Engineer: The target is the LytTR family DNA-binding domain-containing protein from Brevundimonas.

Target sequence: FWLAGERQRRVREPAPPATFEIRDGARRLRVPVRDIVAVSSAGNYVEFRLEDGRRPLMRATLASIEAALGAQGLIRVHRAWVIHPARVTALAPDGSGDWTVQLGDLAVPLSRRFPQALAALRTDAVPEAT

Starting binder: QVRIRRSASAEALVRQAEAAFDRGEPFEVDFGKKSGGSPKRVYFFPSRRDANGNLLGFKKTAKSREIMRKIIEAVWEAAQ

Structure prediction before any mutation:
Amino acid sequence: FWLAGERQRRVREPAPPATFEIRDGARRLRVPVRDIVAVSSAGNYVEFRLEDGRRPLMRATLASIEAALGAQGLIRVHRAWVIHPARVTALAPDGSGDWTVQLGDLAVPLSRRFPQALAALRTDAVPEAT
Amino acid sequence: QVRIRRSASAEALVRQAEAAFDRGEPFEVDFGKKSGGSPKRVYFFPSRRDANGNLLGFKKTAKSREIMRKIIEAVWEAAQ
């Protein structure tokens, strides 16, 4: 306990960044959650889109990824996509009532069936008037 | 929060957007509306922070400028 004073100063510094374990077959790849740009559904697998360009696959449902990463702020924007909101670089309407979410050079659909996602990503809403 | 209004040409609009993009702060481009429908706006976030305050988001590259330009040009054409 008496070591706790000096350890408290070091331990009370910021915790290590949150990480997530990707099980790619027999491999276990641990990545910072901030590096997960998006996750897409691909049959019985999900495909991660990592900041460094890697695209590991994991046997999982997108719903389980949403549940596991929701506490870290990742959000569902489409039946096939979960994204990291801090990685969004643009929001543009696509003319159909849906939106395109730009995540750097990755374009992801935002479905109008997920209106809470649009509200969360946009700082100003344009009123539906006139 | 910067709002860039529709101009007479897509090129003028892109030039204004590039200036805002280089400042690194959020901005919107307002394309107006053609027939009383909803206003068409595109939102740009040249940098964003995660919940811990870490700077994430875009890299200022020729590719990221090109992507912004293409988005603006496509929405501008659709708004004509």

All structures and outcomes here are computed predictions, untested by experiment.

Engineer: What does P39A/L56I/K59M do?

Analyst: The binder's Leu56, on a strand, rests against target Arg34, Ala86 and Arg87. In the loops, Lys59 forms a salt bridge with target Glu51, while Pro39 makes no lasting contact. The candidate is predicted to bind worse. The binder shifts, Ile56 keeps only Ala86, and neutral Met59 loses the salt bridge. Either loss could matter.

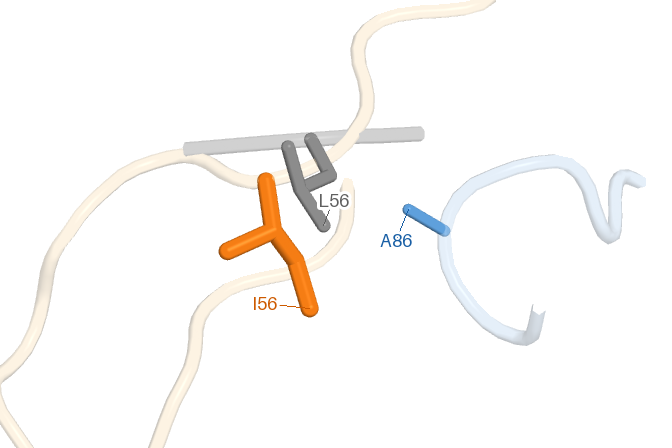
L56I beside target Ala86, with the old binder overlaid on the new pose: old side chain gray, new one orange, target residues blue. Only one of the repeated predictions is pictured each time, with dashes for its possible hydrogen bonds; the text counts only contacts that most of the models share.

Engineer: And F44H/D50E/L56A, again on the starting design?

Analyst: Besides Leu56, this replaces two other strand residues: Phe44, which lies against target Ala90, and Asp50, which grazes target Arg34, His84 and Ala86. Predicted binding is far weaker, with no reliable placement of the binder. Polar histidine and small alanine may both sacrifice nonpolar contact.

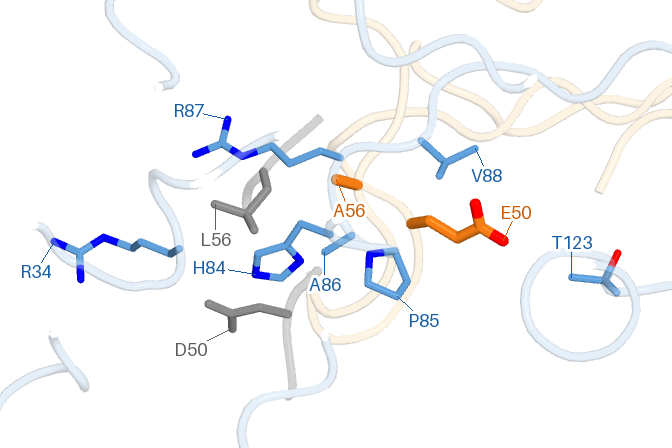
L56A and D50E overlaid on the earlier pose, near target Arg34, His84, Ala86 and Arg87.

Engineer: How about P39S/F45N/K63H?

Analyst: Binder loop residue Phe45 covers target Val88, Thr89 and Leu91, with a backbone hydrogen bond to Thr89. Lys63, on the second helix, pairs with target Asp105. These substitutions are predicted to weaken binding greatly, leaving the pose uncertain. Asparagine probably suits that largely nonpolar patch poorly, and mostly neutral histidine is a weak partner for aspartate.

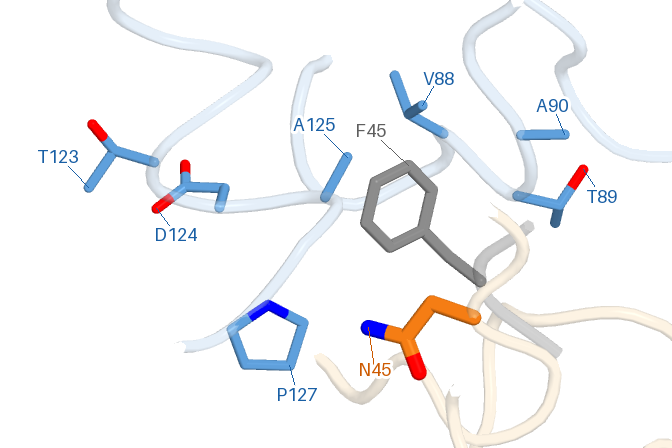
F45N with target Val88, Thr89 and Ala90.

Engineer: What happens with E28A/F44L/L56A?

Analyst: The binder's Glu28, on the second strand, has no stable target contact, unlike Phe44 and Leu56. The candidate is predicted to bind much worse, and no dependable pose emerges. Leucine keeps position 44 hydrophobic, so that alone may be insufficient, though Ala56 again clouds the comparison.

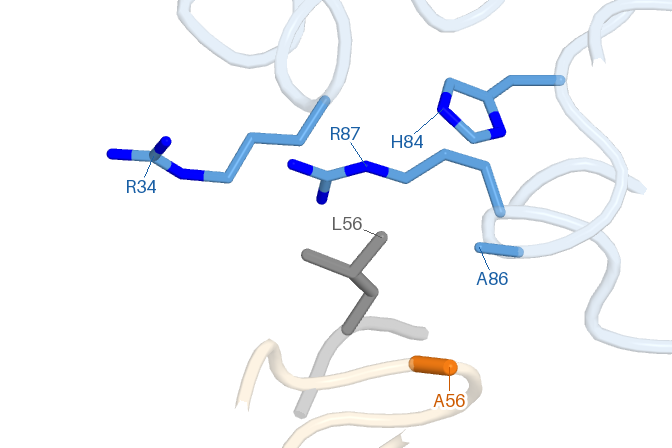
L56A near target Arg34, His84, Ala86 and Arg87.

Engineer: Next is P39A/F45L/D50N.

Analyst: Of these binder residues, only Phe45 presses firmly on the target, around Val88. Predicted binding is much weaker, and the binder's position is unresolved. I suspect leucine cannot cover the same surface as the ring, but the other substitutions may contribute.

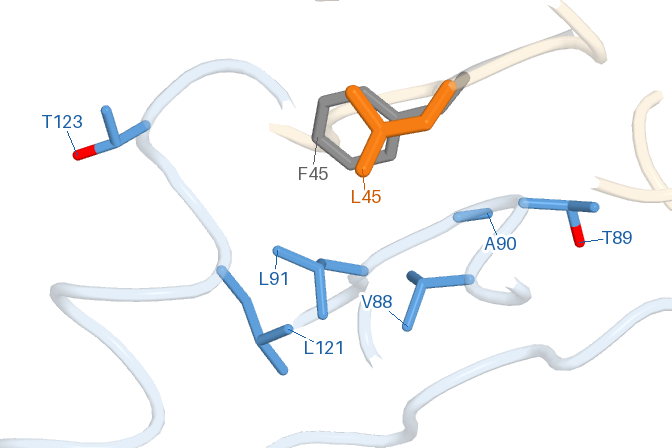
F45L with target Val88, Thr89, Ala90 and Leu91.

Engineer: What about Y43F/L56V/A74L?

Analyst: Tyr43, on the binder's third strand, hydrogen bonds backbone to backbone with target Leu91 and leans on Leu91, Trp99 and Arg122. Helical Ala74 makes no regular contact. Predicted binding is about unchanged. Phe43 keeps those interactions, suggesting the hydroxyl is dispensable here. Val56 retains only target Ala86, Leu74 adds no contact, and binder Arg41 now lies near the like charge of target Arg122. The starting design remains the running best.

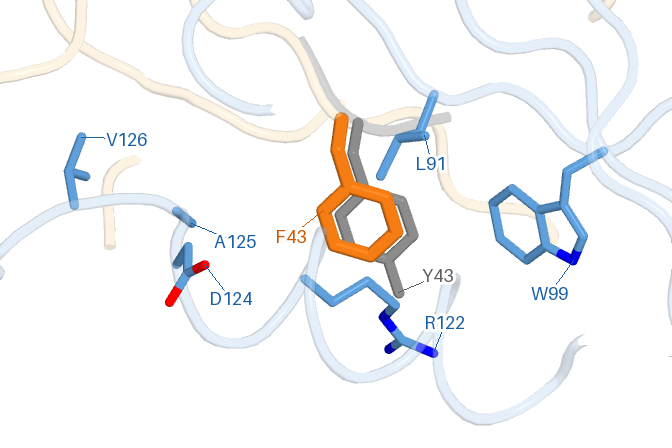
Y43F beside target Leu91, Trp99 and Arg122.

Engineer: And F44L/F45Y/L56N?

Analyst: All three original side chains lie along the target stretch from Ala86 to Leu91. The combination is predicted to weaken binding severely, with no trustworthy pose. Losing a ring while adding two polar groups plausibly spoils the packing, though the effects cannot be separated.

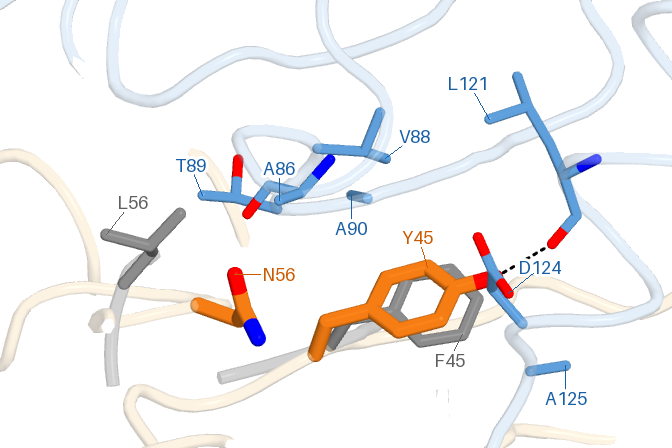
F45Y and L56N near target Ala86, Val88, Thr89 and Ala90.

Engineer: What does R41I do alone?

Analyst: Arg41, on the binder's third strand, only brushes target Leu91, Pro93 and Trp99. This candidate is predicted to bind better and becomes the running best. Ile41 makes the same light contacts, so they don't explain the gain. Removing a positive charge near target Arg122 may help, as may isoleucine's preference for strands.

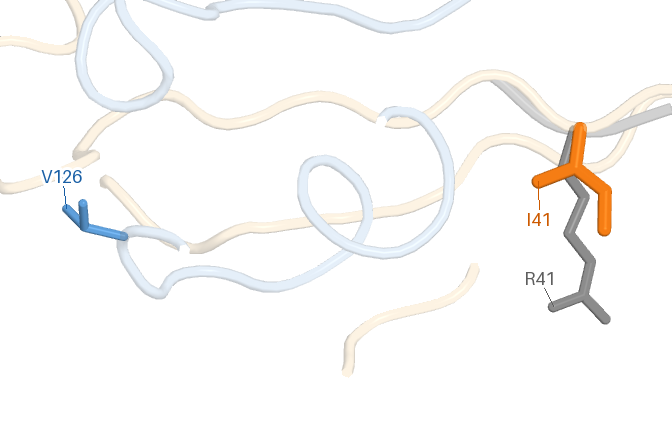
R41I, with target Val126.

Engineer: With Ile41 in place, what about A74R?

Analyst: Ala74 sits on the binder's second helix without engaging the target. Predicted binding is essentially the same. Arg74 finds no steady partner either, which probably explains why, and the substitution is not kept.

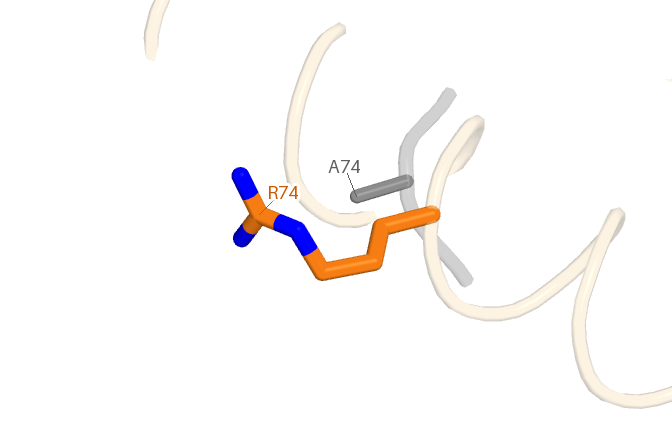
A74R, with no target residue near enough to draw.

Engineer: Then I41F/F45L/I67L?

Analyst: Binder Ile41 makes only glancing contacts, Phe45 now spans target Val88, Thr89, Leu91 and Arg122, and helical Ile67 sits against target Gln102 and Asp105. Predicted binding is far weaker. Leu45 keeps the backbone bond to Thr89 but loses the packing, Leu67 just skims target Gly104 and Asp105, and Phe41 stays peripheral. Binder Arg48 also loses a hydrogen bond to target Thr123. Looser packing at two sites is a likely cause.

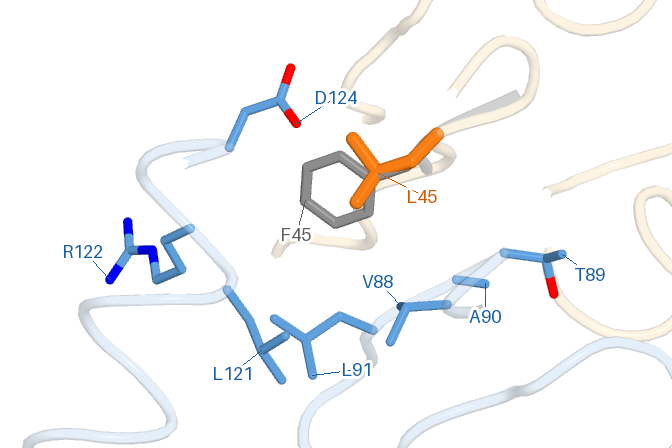
F45L among target Val88, Thr89, Leu91 and Arg122.

Engineer: How does I41Y/R49I/L56M fare?

Analyst: Binder Arg49, on the fourth strand, lightly touches target Ala86 and Val126, Ile41 is at the margin, and Leu56 still meets target Arg34, Ala86 and Arg87. The candidate is predicted to bind far worse. In a shifted pose, Tyr41 still makes only light contact, Ile49 has no steady partner, and Met56 keeps just Ala86. Binder Arg48 loses target Pro85 and Val88, and Phe45 trades target Arg122 for Ala90. These losses apparently outweigh a restored salt bridge from Lys59 to target Glu51.

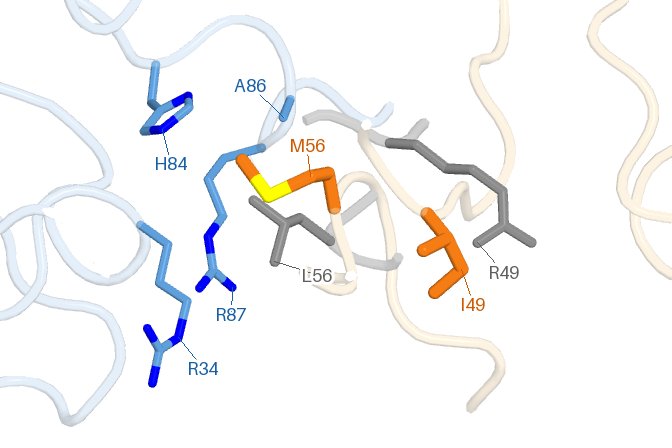
L56M and R49I near target Arg34, His84, Ala86 and Arg87.

Engineer: What about V42A/L56I/A78L?

Analyst: Binder Val42, on the third strand, contacts target Ala92. Leu56 has its usual partners, and Ala78, near the second helix's end, has none. These substitutions are predicted to strengthen binding, and all three enter the running best. The pose moves: Ala42 keeps Ala92, Ile56 holds target Ala86 and Arg87, Leu78 reaches target Asp94 and Gly95, and binder Val75 meets target Pro93. Phe45 and Arg48 give up some contacts. Perhaps a smaller residue at 42 and a longer one at 78 let the helix settle against that target loop, but neither is isolated.

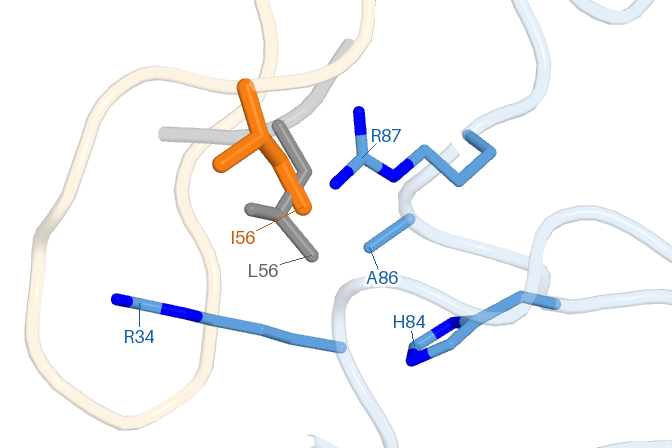
L56I near target Arg34, His84, Ala86 and Arg87.

Engineer: From there, Y43E/I56S/L78Q?

Analyst: Binder Tyr43 lies against target Leu91, Trp99, Arg122 and Ala125, while Ile56 and Leu78 hold the contacts just described. Predicted binding is weaker. Glu43 keeps the backbone bond and gains a salt bridge to Arg122, but loses the ring's packing. Ser56 merely grazes target Ala86. Gln78 keeps its contacts and hydrogen bonds to the backbone of target Pro93 and Gly95. The new polar interactions seem not to repay the lost nonpolar ones.

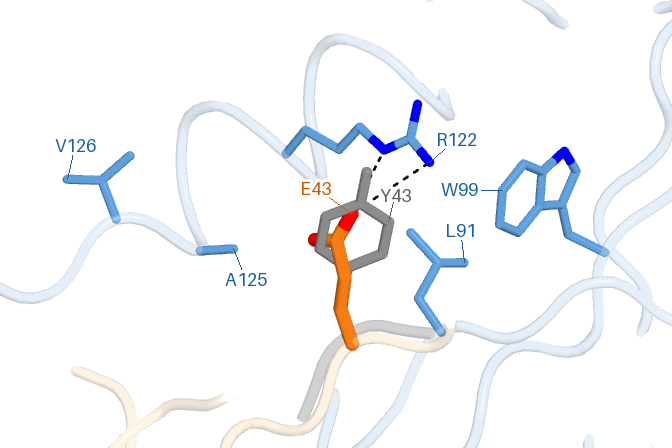
Y43E beside target Leu91, Trp99 and Arg122.

Engineer: And F44K by itself?

Analyst: The binder's Phe44 rests on target Ala90. The substitution is predicted to weaken binding sharply, and the binder cannot be placed with confidence. This one isolates position 44. A flexible, charged lysine is probably a poor cover for alanine's methyl group, and the ring may also support the binder's fold.

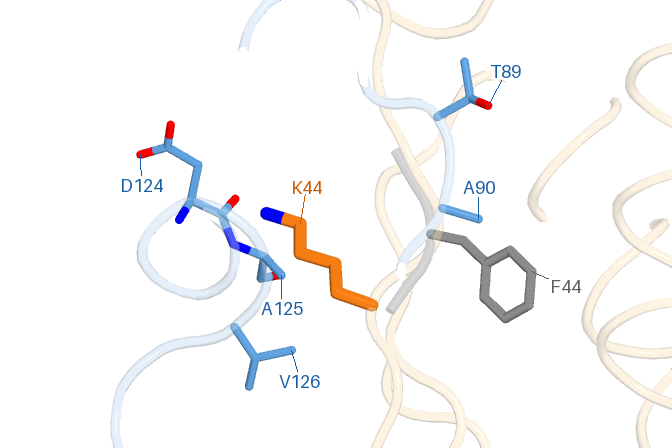
F44K overlaid on the earlier pose, near target Thr89 and Ala90.

Engineer: What comes of E28D/I41A/Y43F?

Analyst: Binder Glu28 now skims target Val126, Ile41 brushes the area around target Pro93, and Tyr43 has its broad packing. The candidate is predicted to bind much worse. Asp28 loses its contact and Ala41 remains marginal. Phe43 keeps its backbone bond, but its packing shrinks to target Arg122. Since Y43F preserves its contacts in the earlier candidate, context seems to matter, possibly support from Ile41.

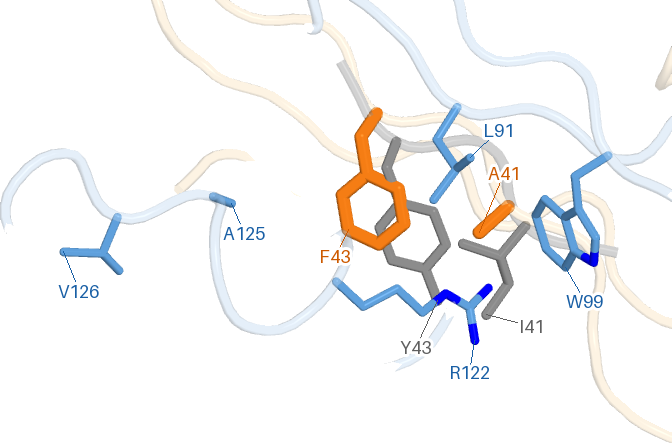
Y43F and I41A near target Leu91, Trp99 and Arg122.

Engineer: How about Q1M/D50G/G57A?

Analyst: Gln1, at the binder's tip, makes no persistent contact. On the strands, Asp50 grazes target Arg34, and Gly57 grazes target Ala86, Arg87 and Thr89. Predicted binding is stronger, making this the running best. Met1 lightly touches target Arg122, Gly50 brushes target Val126 and Glu128, and Ala57 has no steady contact. Binder Arg48 and Ile56 leave target Ala86, but Arg48 bonds to the backbone of target Leu121, Arg49 pairs backbones with Val126, and Phe45 gains target Leu91. Glycine's flexibility and lack of charge may help engage the target's acidic tail, although credit belongs to the set.

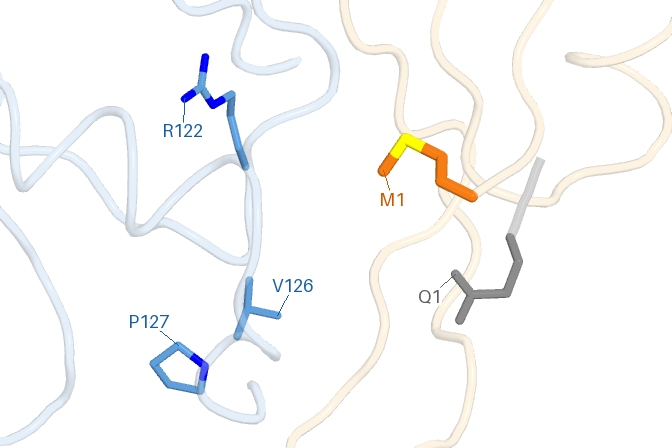
Q1M near target Arg122, Val126 and Pro127.

Engineer: And F44V/R48I/A51W?

Analyst: Binder Phe44 covers target Ala90. Strand residue Arg48 bonds to target Leu121 and lies against Val126, whose backbone also pairs with the binder's loop residue Ala51. The candidate is predicted to bind far worse, with no credible pose. Valine removes the ring, isoleucine cannot make side-chain hydrogen bonds, and tryptophan may crowd the tail. Any could be responsible.

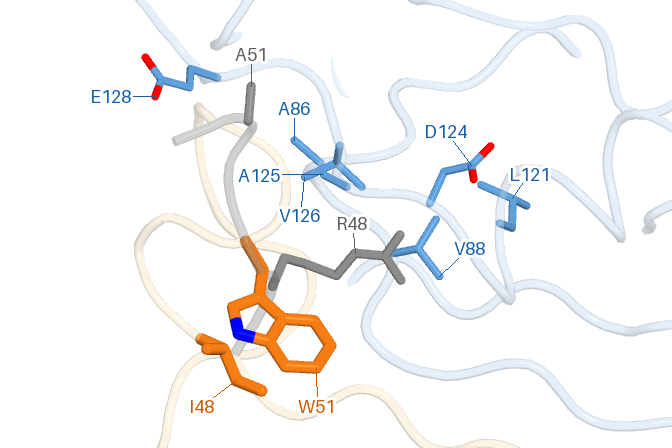
R48I and A51W overlaid on the earlier pose, near target Leu121, Val126 and Glu128.

Engineer: What does A42H do?

Analyst: The binder's Ala42 faces target Ala92 directly. Predicted binding is far weaker, and the pose becomes indeterminate. Both valine and alanine fit here, so histidine is probably too bulky or polar for this close contact.

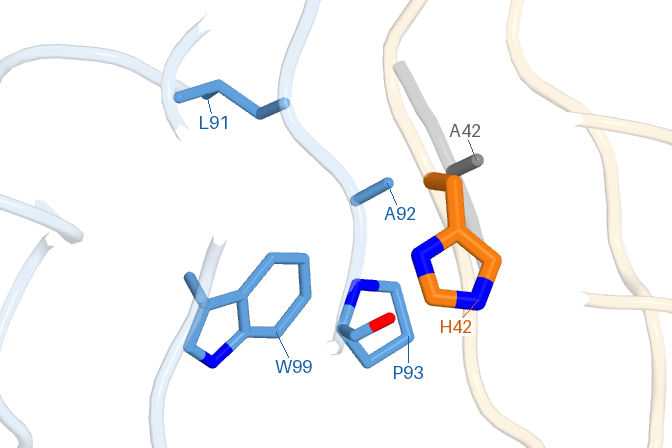
A42H overlaid on the earlier pose, near target Leu91, Ala92, Pro93 and Trp99.

Engineer: Which design is best overall?

Analyst: The one carrying Q1M/R41I/V42A/D50G/L56I/G57A/A78L. It is predicted to bind far better than the start, with a confidently modelled interface.

Final binder: MVRIRRSASAEALVRQAEAAFDRGEPFEVDFGKKSGGSPKIAYFFPSRRGANGNLIAFKKTAKSREIMRKIIEAVWELAQ

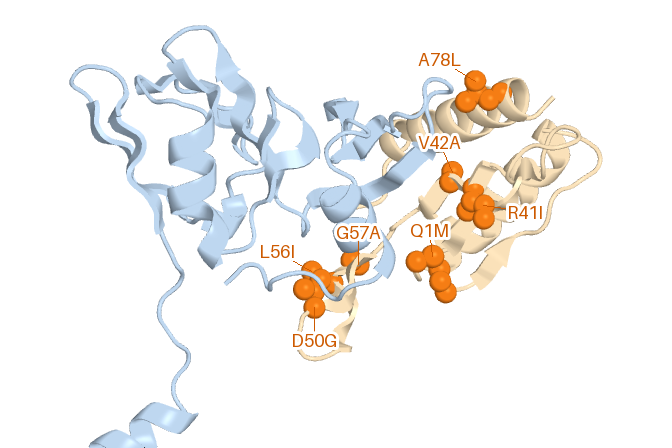
The final complex, target pale blue and binder pale orange, with side chains that differ from the start as orange spheres.

Engineer: What does this target want from a binder?

Analyst: The predictions favor backbone pairing from binder Tyr43 and Phe45 to target Leu91 and Thr89, surrounded by aromatic packing. Tyr43 covers target Leu91, Trp99 and Arg122, Phe44 covers Ala90, and Phe45 and Phe58 cover Val88 and Thr89. They also favor a small nonpolar residue at binder position 42 and isoleucine over arginine at 41.

From the binder's helix, hydrophobic Ile67, Ile71, Val75 and Leu78 lie across target Gln102, Asp105 and the Pro93 to Gly95 loop, with Lys63 beside Asp105. Near the target's tail, hydrogen bonds join binder Arg48 to Leu121, the Arg49 and Ala51 backbones to Val126, and Asn52 to Glu128.

The clearest things to avoid are histidine at 42 and lysine at 44. Every candidate replacing Phe44 or Phe45 is predicted to bind far worse, though most carry other substitutions, and trading packing for polar contacts also looks unfavorable.